Client: The target is a DNA-binding transcriptional regulator of the ArsR family, from Sphingomonadaceae.

Target sequence: MEPTLQIDTLAALANETRLSVYRALKAAGPNGLAAGALASELSIAPNSLSNHLGILTRAGVVARRRHGRSIIYSANPDRVRALAKLLVDS

Starting minibinder: SKQRKKYVKEIRKKFKSMSPETLLDLAEIYKDLMREQIKKAKSKEAQKLFRASAKLVRMIIDILRENGNTKEADELEKELNELIRELEEKLQ

Predicted starting complex, target first:
């Protein structure tokens, strides 16, 4: 991924609600959470959560997967680490 | 390097556009990454990522201080220093 795209991915995290979503999914671990559980935990309207999950997923900071009949979301900490990696001396 | 200096400048510019509340929330994310890397302290890759994450938190501290959010910056700096000390203790 181009370095400027990594810096622009900060825009997905530069929102109080989206940071709360990311942190809740990070805390849930690799098993993640379904959208309904996430909406309930954060007291967020489902349509608003769906929009935020879309932004986070398109930026790659959240992953989604099908587990049975459910869609499960999980944090992708590798994408968050990518910004710090721009500063690593080789 | 000139490339790293360019990236630092671009990241700082982006952070300057953010509210203090958003900056503190971002700092929490990078502190969490630092805690994860402490668990892997013997790994050179983990040590490098820890130091890089610390640089990002330091940038946030500097911007909070520049914007007059000195109390928040001081508290975040105390937390950052604790994490650095924790890594150093693990490496002894």
């Amino acid at each position: 991924m181009e370095p400027t795209l990594q810096i622009d991915t900060l825009a997905a995290l530069a929102n109080e609600t989206r940071l709360s979503v990311y942190r809740a999914l990070k805390a849930a671990g690799p098993n993640g959470l379904a959208a309904g559980a996430l909406a309930s935990e954060l007291s967020i309207a489902p349509n608003s959560l769906s929009n935020h999950l879309g932004i986070l997923t398109r930026a790659g900071v959240v992953a989604r997967r099908r587990h049975g009949r459910s869609i499960i979301y999980s944090a992708n900490p590798d994408r968050v680490r990518a910004l710090a990696k721009l500063l690593v001396d080789s | 390097s000139k490339q790293r200096k360019k990236y630092v400048k671009e990241i700082r510019k982006k952070f300057k556009s953010m509210s203090p509340e958003t900056l503190l929330d971002l700092a929490e994310i990078y502190k969490d990454l630092m805690r994860e890397q402490i668990k892997k302290a013997k790994s050179k890759e983990a040590q490098k990522l820890f130091r890089a994450s610390a640089k990002l938190v330091r940038m946030i501290i500097d911007i909070l201080r520049e914007n007059g959010n000195t109390k928040e910056a001081d508290e975040l700096e105390k937390e950052l220093n604790e994490l650095i000390r924790e890594l150093e203790e693990k490496l002894q």

Consultant: Every structure and binding outcome here is a computed prediction, not a laboratory measurement.

Client: The first design makes Y7L and K14F in the binder's first helix. Y7 rests against the target's P3 and L86, and K14 against its I7 and L10. Is the pair an upgrade?

Consultant: No, a predicted downgrade, so the starting design remains our template. Both positions keep their partners, while L7 adds target I7 and F14 adds target A11. However, binder R4, M18 and T22 each lose a contact, which may outweigh the extra hydrophobic packing.

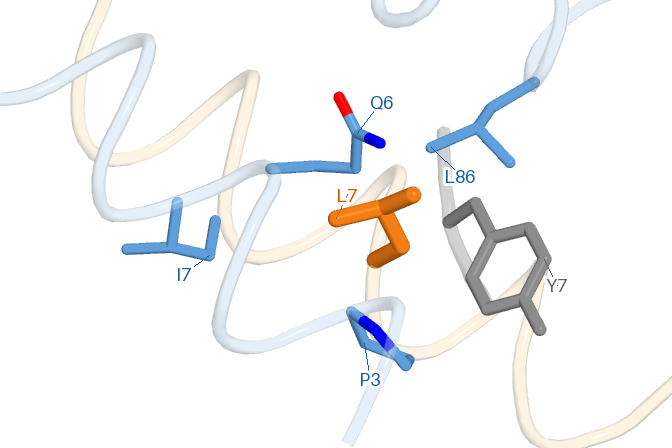
Y7L beside target P3, I7 and L86, with the old side chain gray, the new one orange and target residues blue. Throughout, dashed lines are the polar contacts of just the one model drawn; the description keeps to bonds found in a majority of the models.

Client: In the binder's second helix, D25 lies against target L19. Any binding penalty from D25L?

Consultant: None; it's a large predicted bonus, and this becomes the template. L25 meets target A14, N15 and E16, and binder L26, E28 and I29 pick up contacts nearby. Removing a negative charge near the acidic E16 probably lets this helix settle against the target.

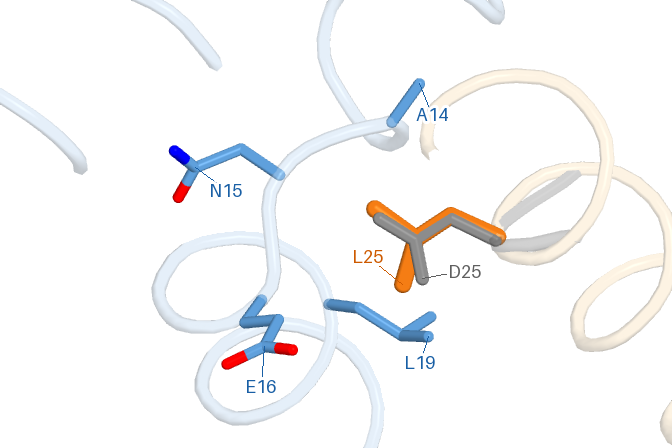
D25L with target A14, N15, E16 and L19, the old binder overlaid on the new pose.

Client: Binder F15 touches target I7, and L49, in the third helix, touches target A84 and K85. Does F15W with L49Y reduce binding?

Consultant: Yes, it sharply reduces predicted binding. The binder shifts, putting W15 against target L87 and Y49 against target R81 and K85, while binder I11 leaves target I7 and L83. The larger rings may not fit the earlier arrangement, though neither can be blamed alone.

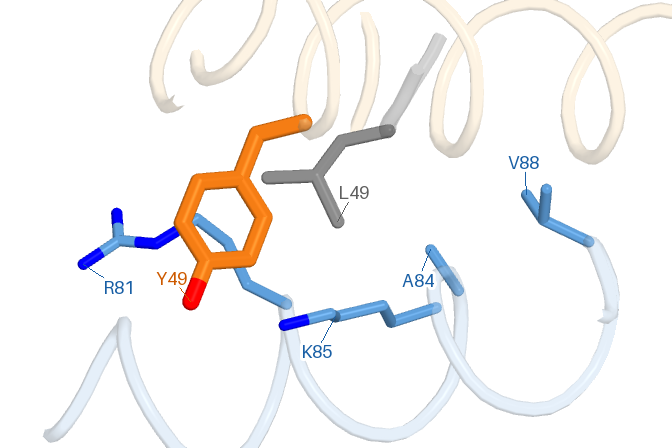
L49Y with target R81, A84, K85 and V88.

Client: Binder R4 touches target L87, hydrogen-bonds to the backbone of V88 and forms a salt bridge with D89. Binder D32 pairs with target R23. Is R4E with D32R an upgrade?

Consultant: No, a steep downgrade in the prediction. E4 only grazes the target's C-terminal end, and R32 finds no stable partner. Each reversal removes a salt bridge and gives the binder the same charge as its former partner, which likely explains the loss.

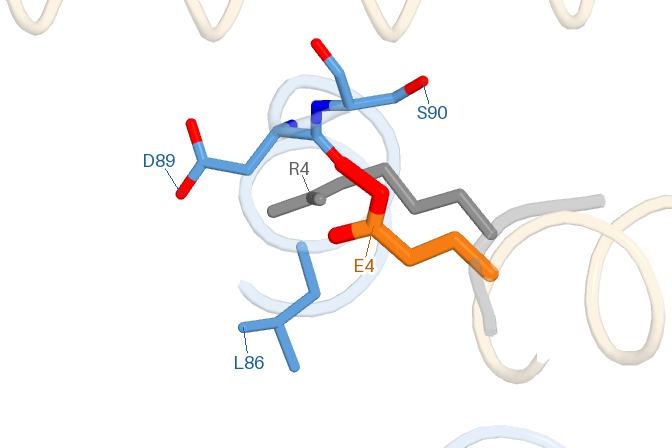
R4E with target L86, D89 and S90, the old binder overlaid on the new pose.

Client: Binder L25 sits on target A14, N15 and E16, and binder A52 on target A84, L87 and V88. Any penalty from L25F with A52L?

Consultant: Yes, a heavy predicted penalty. The binder can no longer be placed reliably, so there are no new contacts to interpret. Crowding at either position is plausible, since both side chains grow.

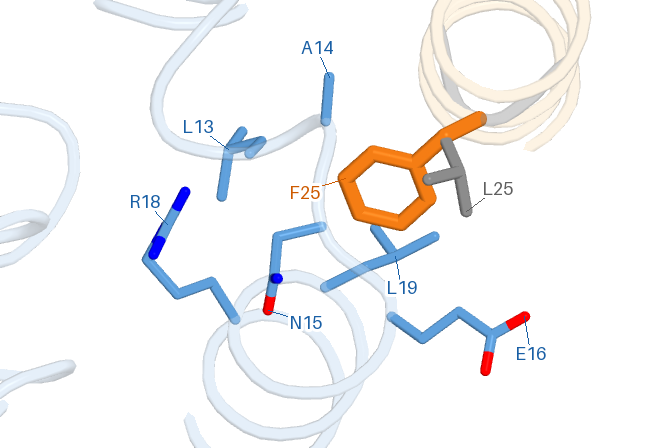
L25F overlaid on the earlier pose, with target A14, N15, E16 and L19.

Client: Binder E36 forms salt bridges with target K26 and R81, and binder K48 leans on target V88. Does E36K with K48M reduce binding?

Consultant: No, predicted binding holds, and the template is unchanged. M48 keeps the V88 contact, while K36 faces the like charge of target R81. Gains elsewhere, including a hydrogen bond from binder Y30 to the backbone of target V80, may offset the lost bridges.

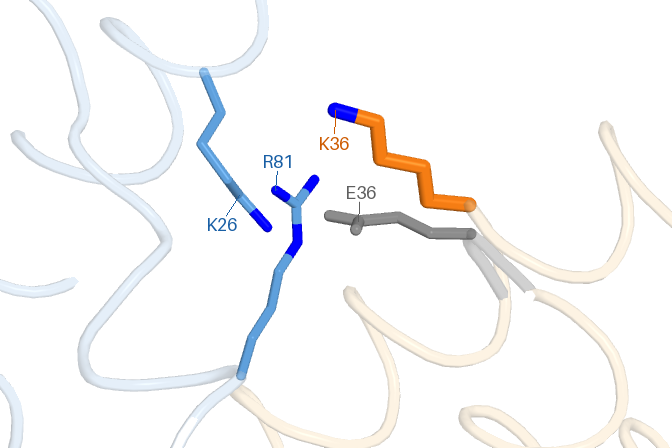
E36K with target K26 and R81.

Client: Is E36K an upgrade when paired with Y7L? In the template, E36 has those two salt bridges and Y7 touches target P3 and L86.

Consultant: No, a large predicted downgrade. L7 touches target I7 and L86, K36 again sits near target R81, and binder R4 loses its backbone hydrogen bond. Y7L now appears in two losing designs, which casts suspicion on it without isolating it.

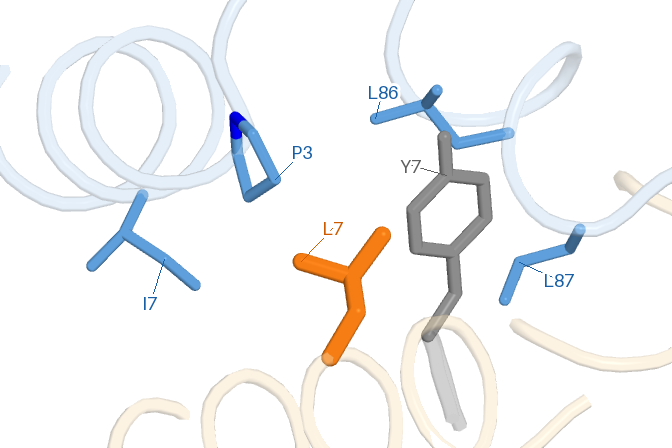
Y7L with target P3, I7, L86 and L87.

Client: M18, in a binder loop, only brushes target I7, and S53, in the third helix, hardly reaches target A84. Any penalty from M18F with S53M?

Consultant: None predicted, and no bonus either. F18 settles on target I7 and M53 on target R81 and A84, but binder E36 loses its bridge to R81. The gains and losses may cancel, and neither mutation is kept.

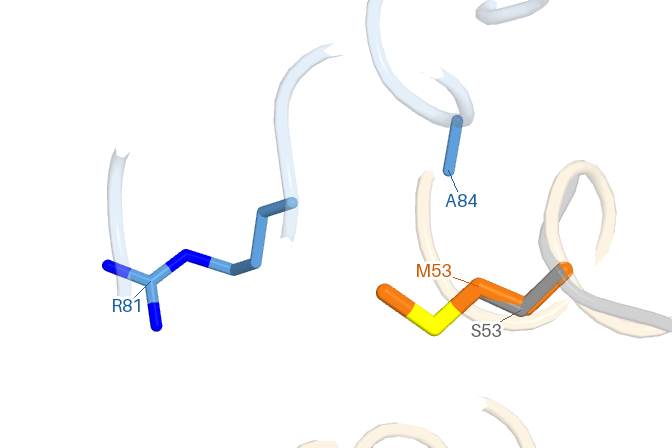
S53M with target R81 and A84.

Client: Does K48N alone, at the binder position touching target V88, reduce binding?

Consultant: No, modelled binding holds, and the template keeps K48. Asparagine still reaches V88, as methionine does, suggesting that this contact needs neither lysine's charge nor its length.

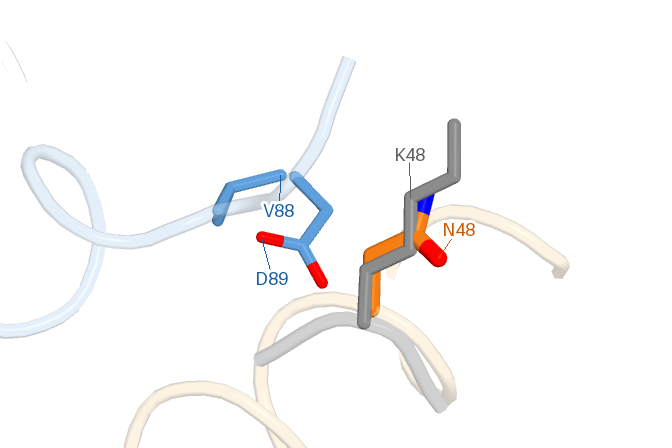
K48N with target V88 and D89.

Client: The template's K14 touches target I7 and forms a salt bridge with target D8. Is K14L an upgrade?

Consultant: No, a predicted downgrade. L14 moves to target L10, the bridge disappears, and binder R4 and L25 lose contacts too. With K14F also in a losing design, lysine's flexible stem and charged tip seem to suit this spot better than a purely hydrophobic group.

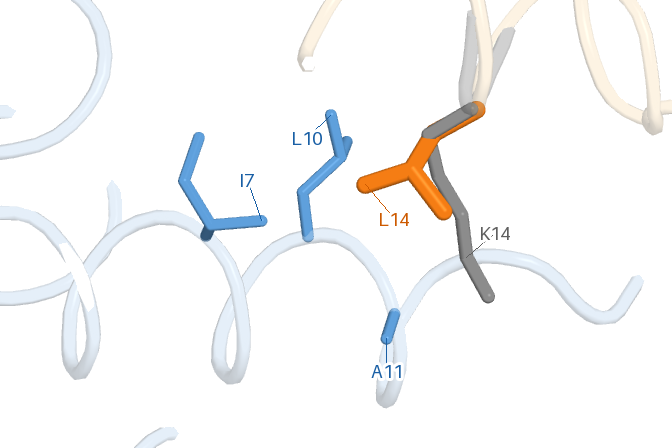
K14L with target I7, L10 and A11, the old binder overlaid on the new pose.

Client: Any penalty from L49I, where the binder's leucine lies on target A84 and K85?

Consultant: None, and no bonus either, by the prediction, so L49 stays. I49 only skims target R81 and K85, while binder I29 and Y30 gain contacts with target V80. Close packing at position 49 seems dispensable.

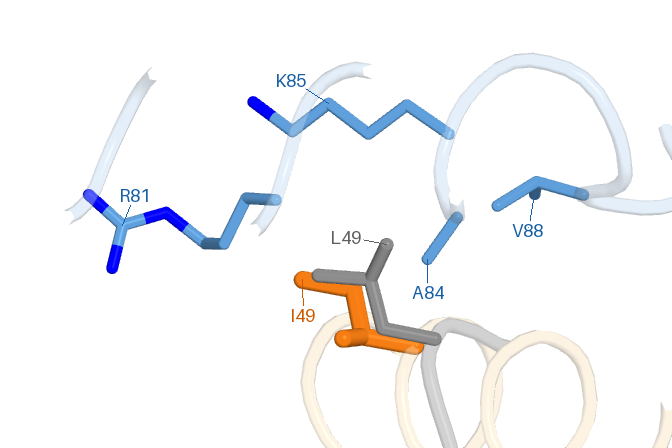
L49I with target R81, A84, K85 and V88.

Client: Back to binder L25, on target A14, N15 and E16. Does L25R reduce binding?

Consultant: No, computed binding holds, though the binder shifts. R25 lies along target E16 and L19 and hydrogen-bonds to S20. The template keeps leucine, but this suggests D25L owes more to losing aspartate than to gaining leucine specifically.

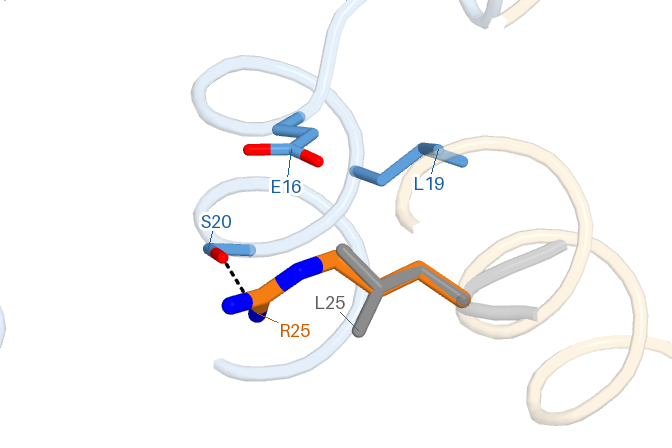
L25R with target E16, L19 and S20, the old binder overlaid on the new pose.

Client: Binder I29 touches target L13, and binder L49 touches target A84 and K85. Is I29Y with L49W an upgrade?

Consultant: No, a major predicted downgrade. Y29 spreads over target L13, L19, Y22 and V80, and W49 adds target R81, yet binder L26 and A52 each lose a contact. The bulky rings may prop the surfaces apart despite touching more residues themselves.

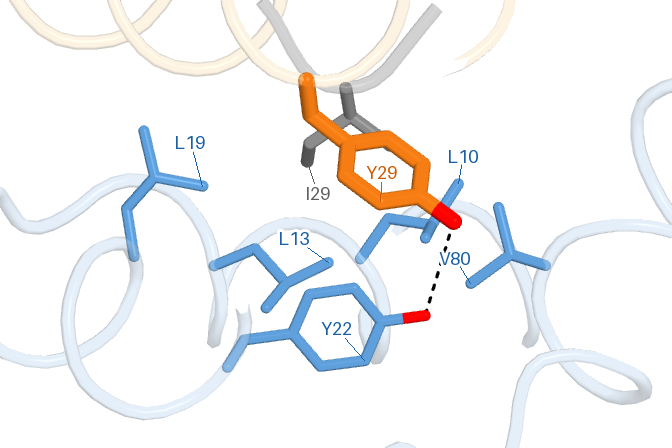
I29Y with target L13, L19, Y22 and V80.

Client: Binder E28 touches target L19 and forms a salt bridge with R23, while binder I29 sits on target L13. Any penalty from E28A with I29V?

Consultant: None; it's a predicted bonus, and both join the template. The binder repositions, with A28 against target R23 and V29 against target Y22 and R23. Binder I11 and K14 move from target I7 to L10. Smaller side chains may allow a closer fit, though the credit belongs to the pair.

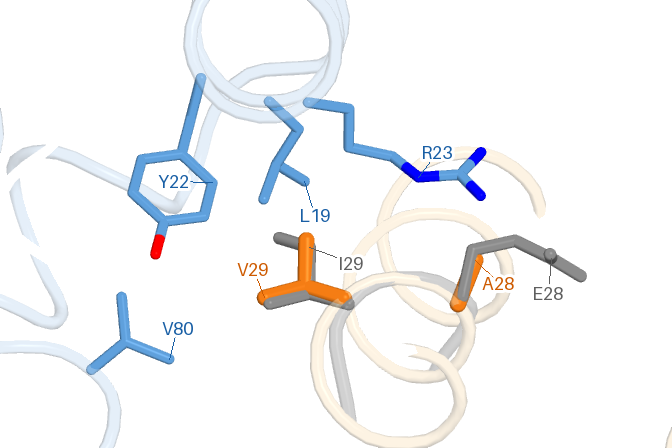
E28A and I29V with target L19, Y22, R23 and V80, the old binder overlaid on the new pose.

Client: Binder V8 and K55, on the first and third helices, both touch target L87. Does V8F with K55M reduce binding?

Consultant: No, binding is expected to hold, and neither is adopted. F8 and M55 both stay on L87, which may already be covered well enough that extra hydrophobic surface adds little.

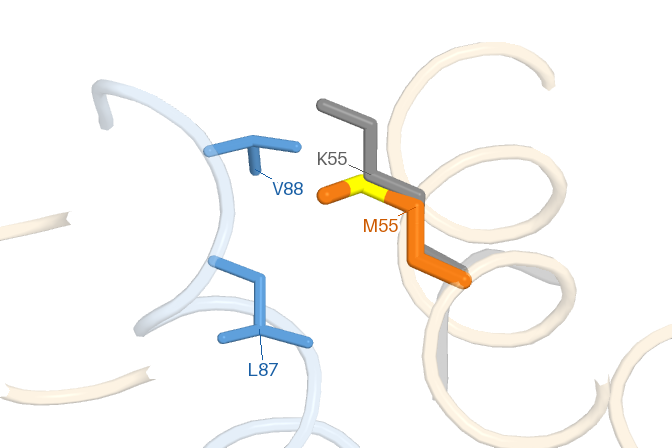
K55M with target L87 and V88.

Client: Binder Y7 rests on target P3 and L86, and binder A52 on target A84 and V88. Is Y7D with A52G an upgrade?

Consultant: Yes, a predicted upgrade, and the template takes both. D7 touches target T4 and L86, while G52 makes only faint contact. Binder V29 now reaches target V80, and binder Y30 and L56 reach target L83. Trimming bulk may bring the helices closer to the target, but the two mutations' effects can't be separated.

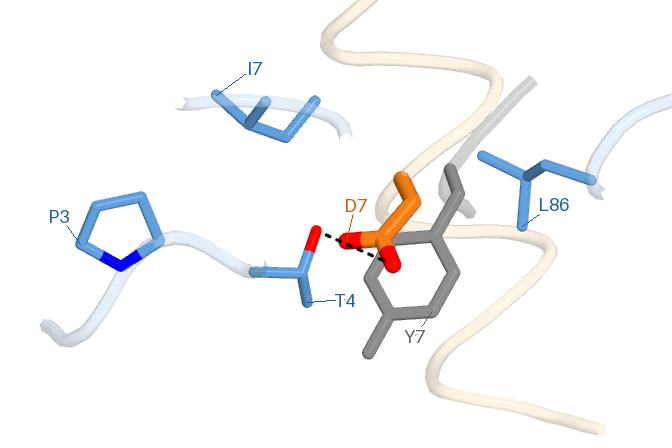
Y7D with target P3, T4, I7 and L86.

Client: Binder L25 now touches target E16 and L19, and binder V29 touches target Y22, R23 and V80. Any penalty from reverting them with L25D and V29I?

Consultant: Yes, a predicted penalty, so the template stands. D25 puts its negative charge near target E16, I29 keeps Y22 and R23 but misses V80, and binder D32 loses its bridge to target R23. Repulsion fits the earlier results at position 25, though the larger isoleucine may contribute.

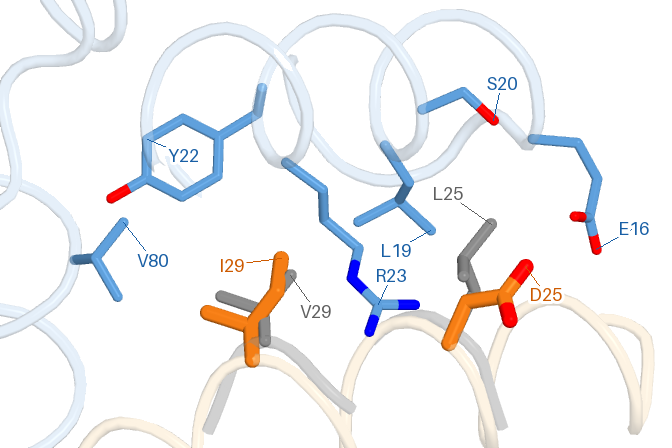
L25D and V29I with target E16, L19, Y22, R23 and V80.

Client: Binder V8 touches target L87, and binder L49 now touches target R81 and K85. Does V8L with L49E reduce binding?

Consultant: No, predicted binding holds, and the template stays as it is. L8 covers target L86 as well as L87, while E49 scarcely meets target R81 and forms no salt bridge. Position 49 again seems tolerant of a modestly sized replacement.

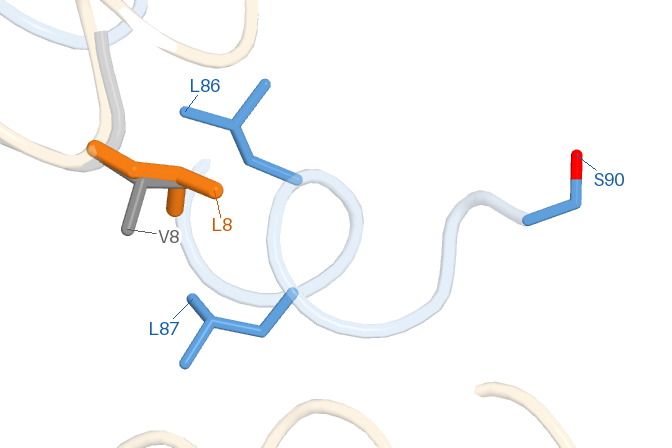
V8L with target L86, L87 and S90.

Client: Which design comes out best overall?

Consultant: The one carrying Y7D, D25L, E28A, I29V and A52G. It is predicted to bind far better than the starting design, with a confidently modelled interface.

Final sequence: SKQRKKDVKEIRKKFKSMSPETLLLLAAVYKDLMREQIKKAKSKEAQKLFRGSAKLVRMIIDILRENGNTKEADELEKELNELIRELEEKLQ

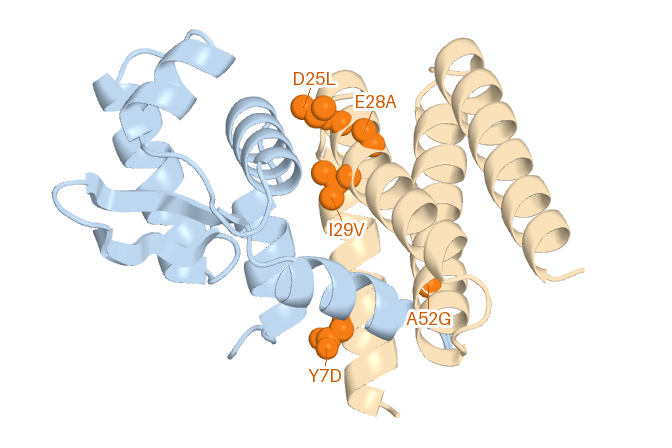
The final complex, with the target pale blue, the binder pale orange and side chains changed from the start as orange spheres.

Client: What does this target want from a binder?

Consultant: The predictions favor a close-fitting hydrophobic center. Binder I11, F15 and M18 gather on target L10, and binder V8, L56 and M59 on target L87. Binder Y30 lies against target V80, L83 and A84 and hydrogen-bonds to the backbone of V80. Around that center, binder R4, D32, E36 and E45 form salt bridges with target D89, R23, K26 and K85, respectively.

On the binder, they favor leucine or arginine at 25, lysine at 14, small side chains at 28 and 29 together, and aspartate at 7 paired with glycine at 52. Positions 8 and 48 are forgiving, as is 49 with the non-aromatic residues tried.

They disfavor aspartate at 25, near target E16, and reversing the binder's charges at 4 and 32 together. They also warn against added bulk at 15, 25, 29, 49 and 52, and against leucine at 7, although that evidence comes entirely from paired mutations.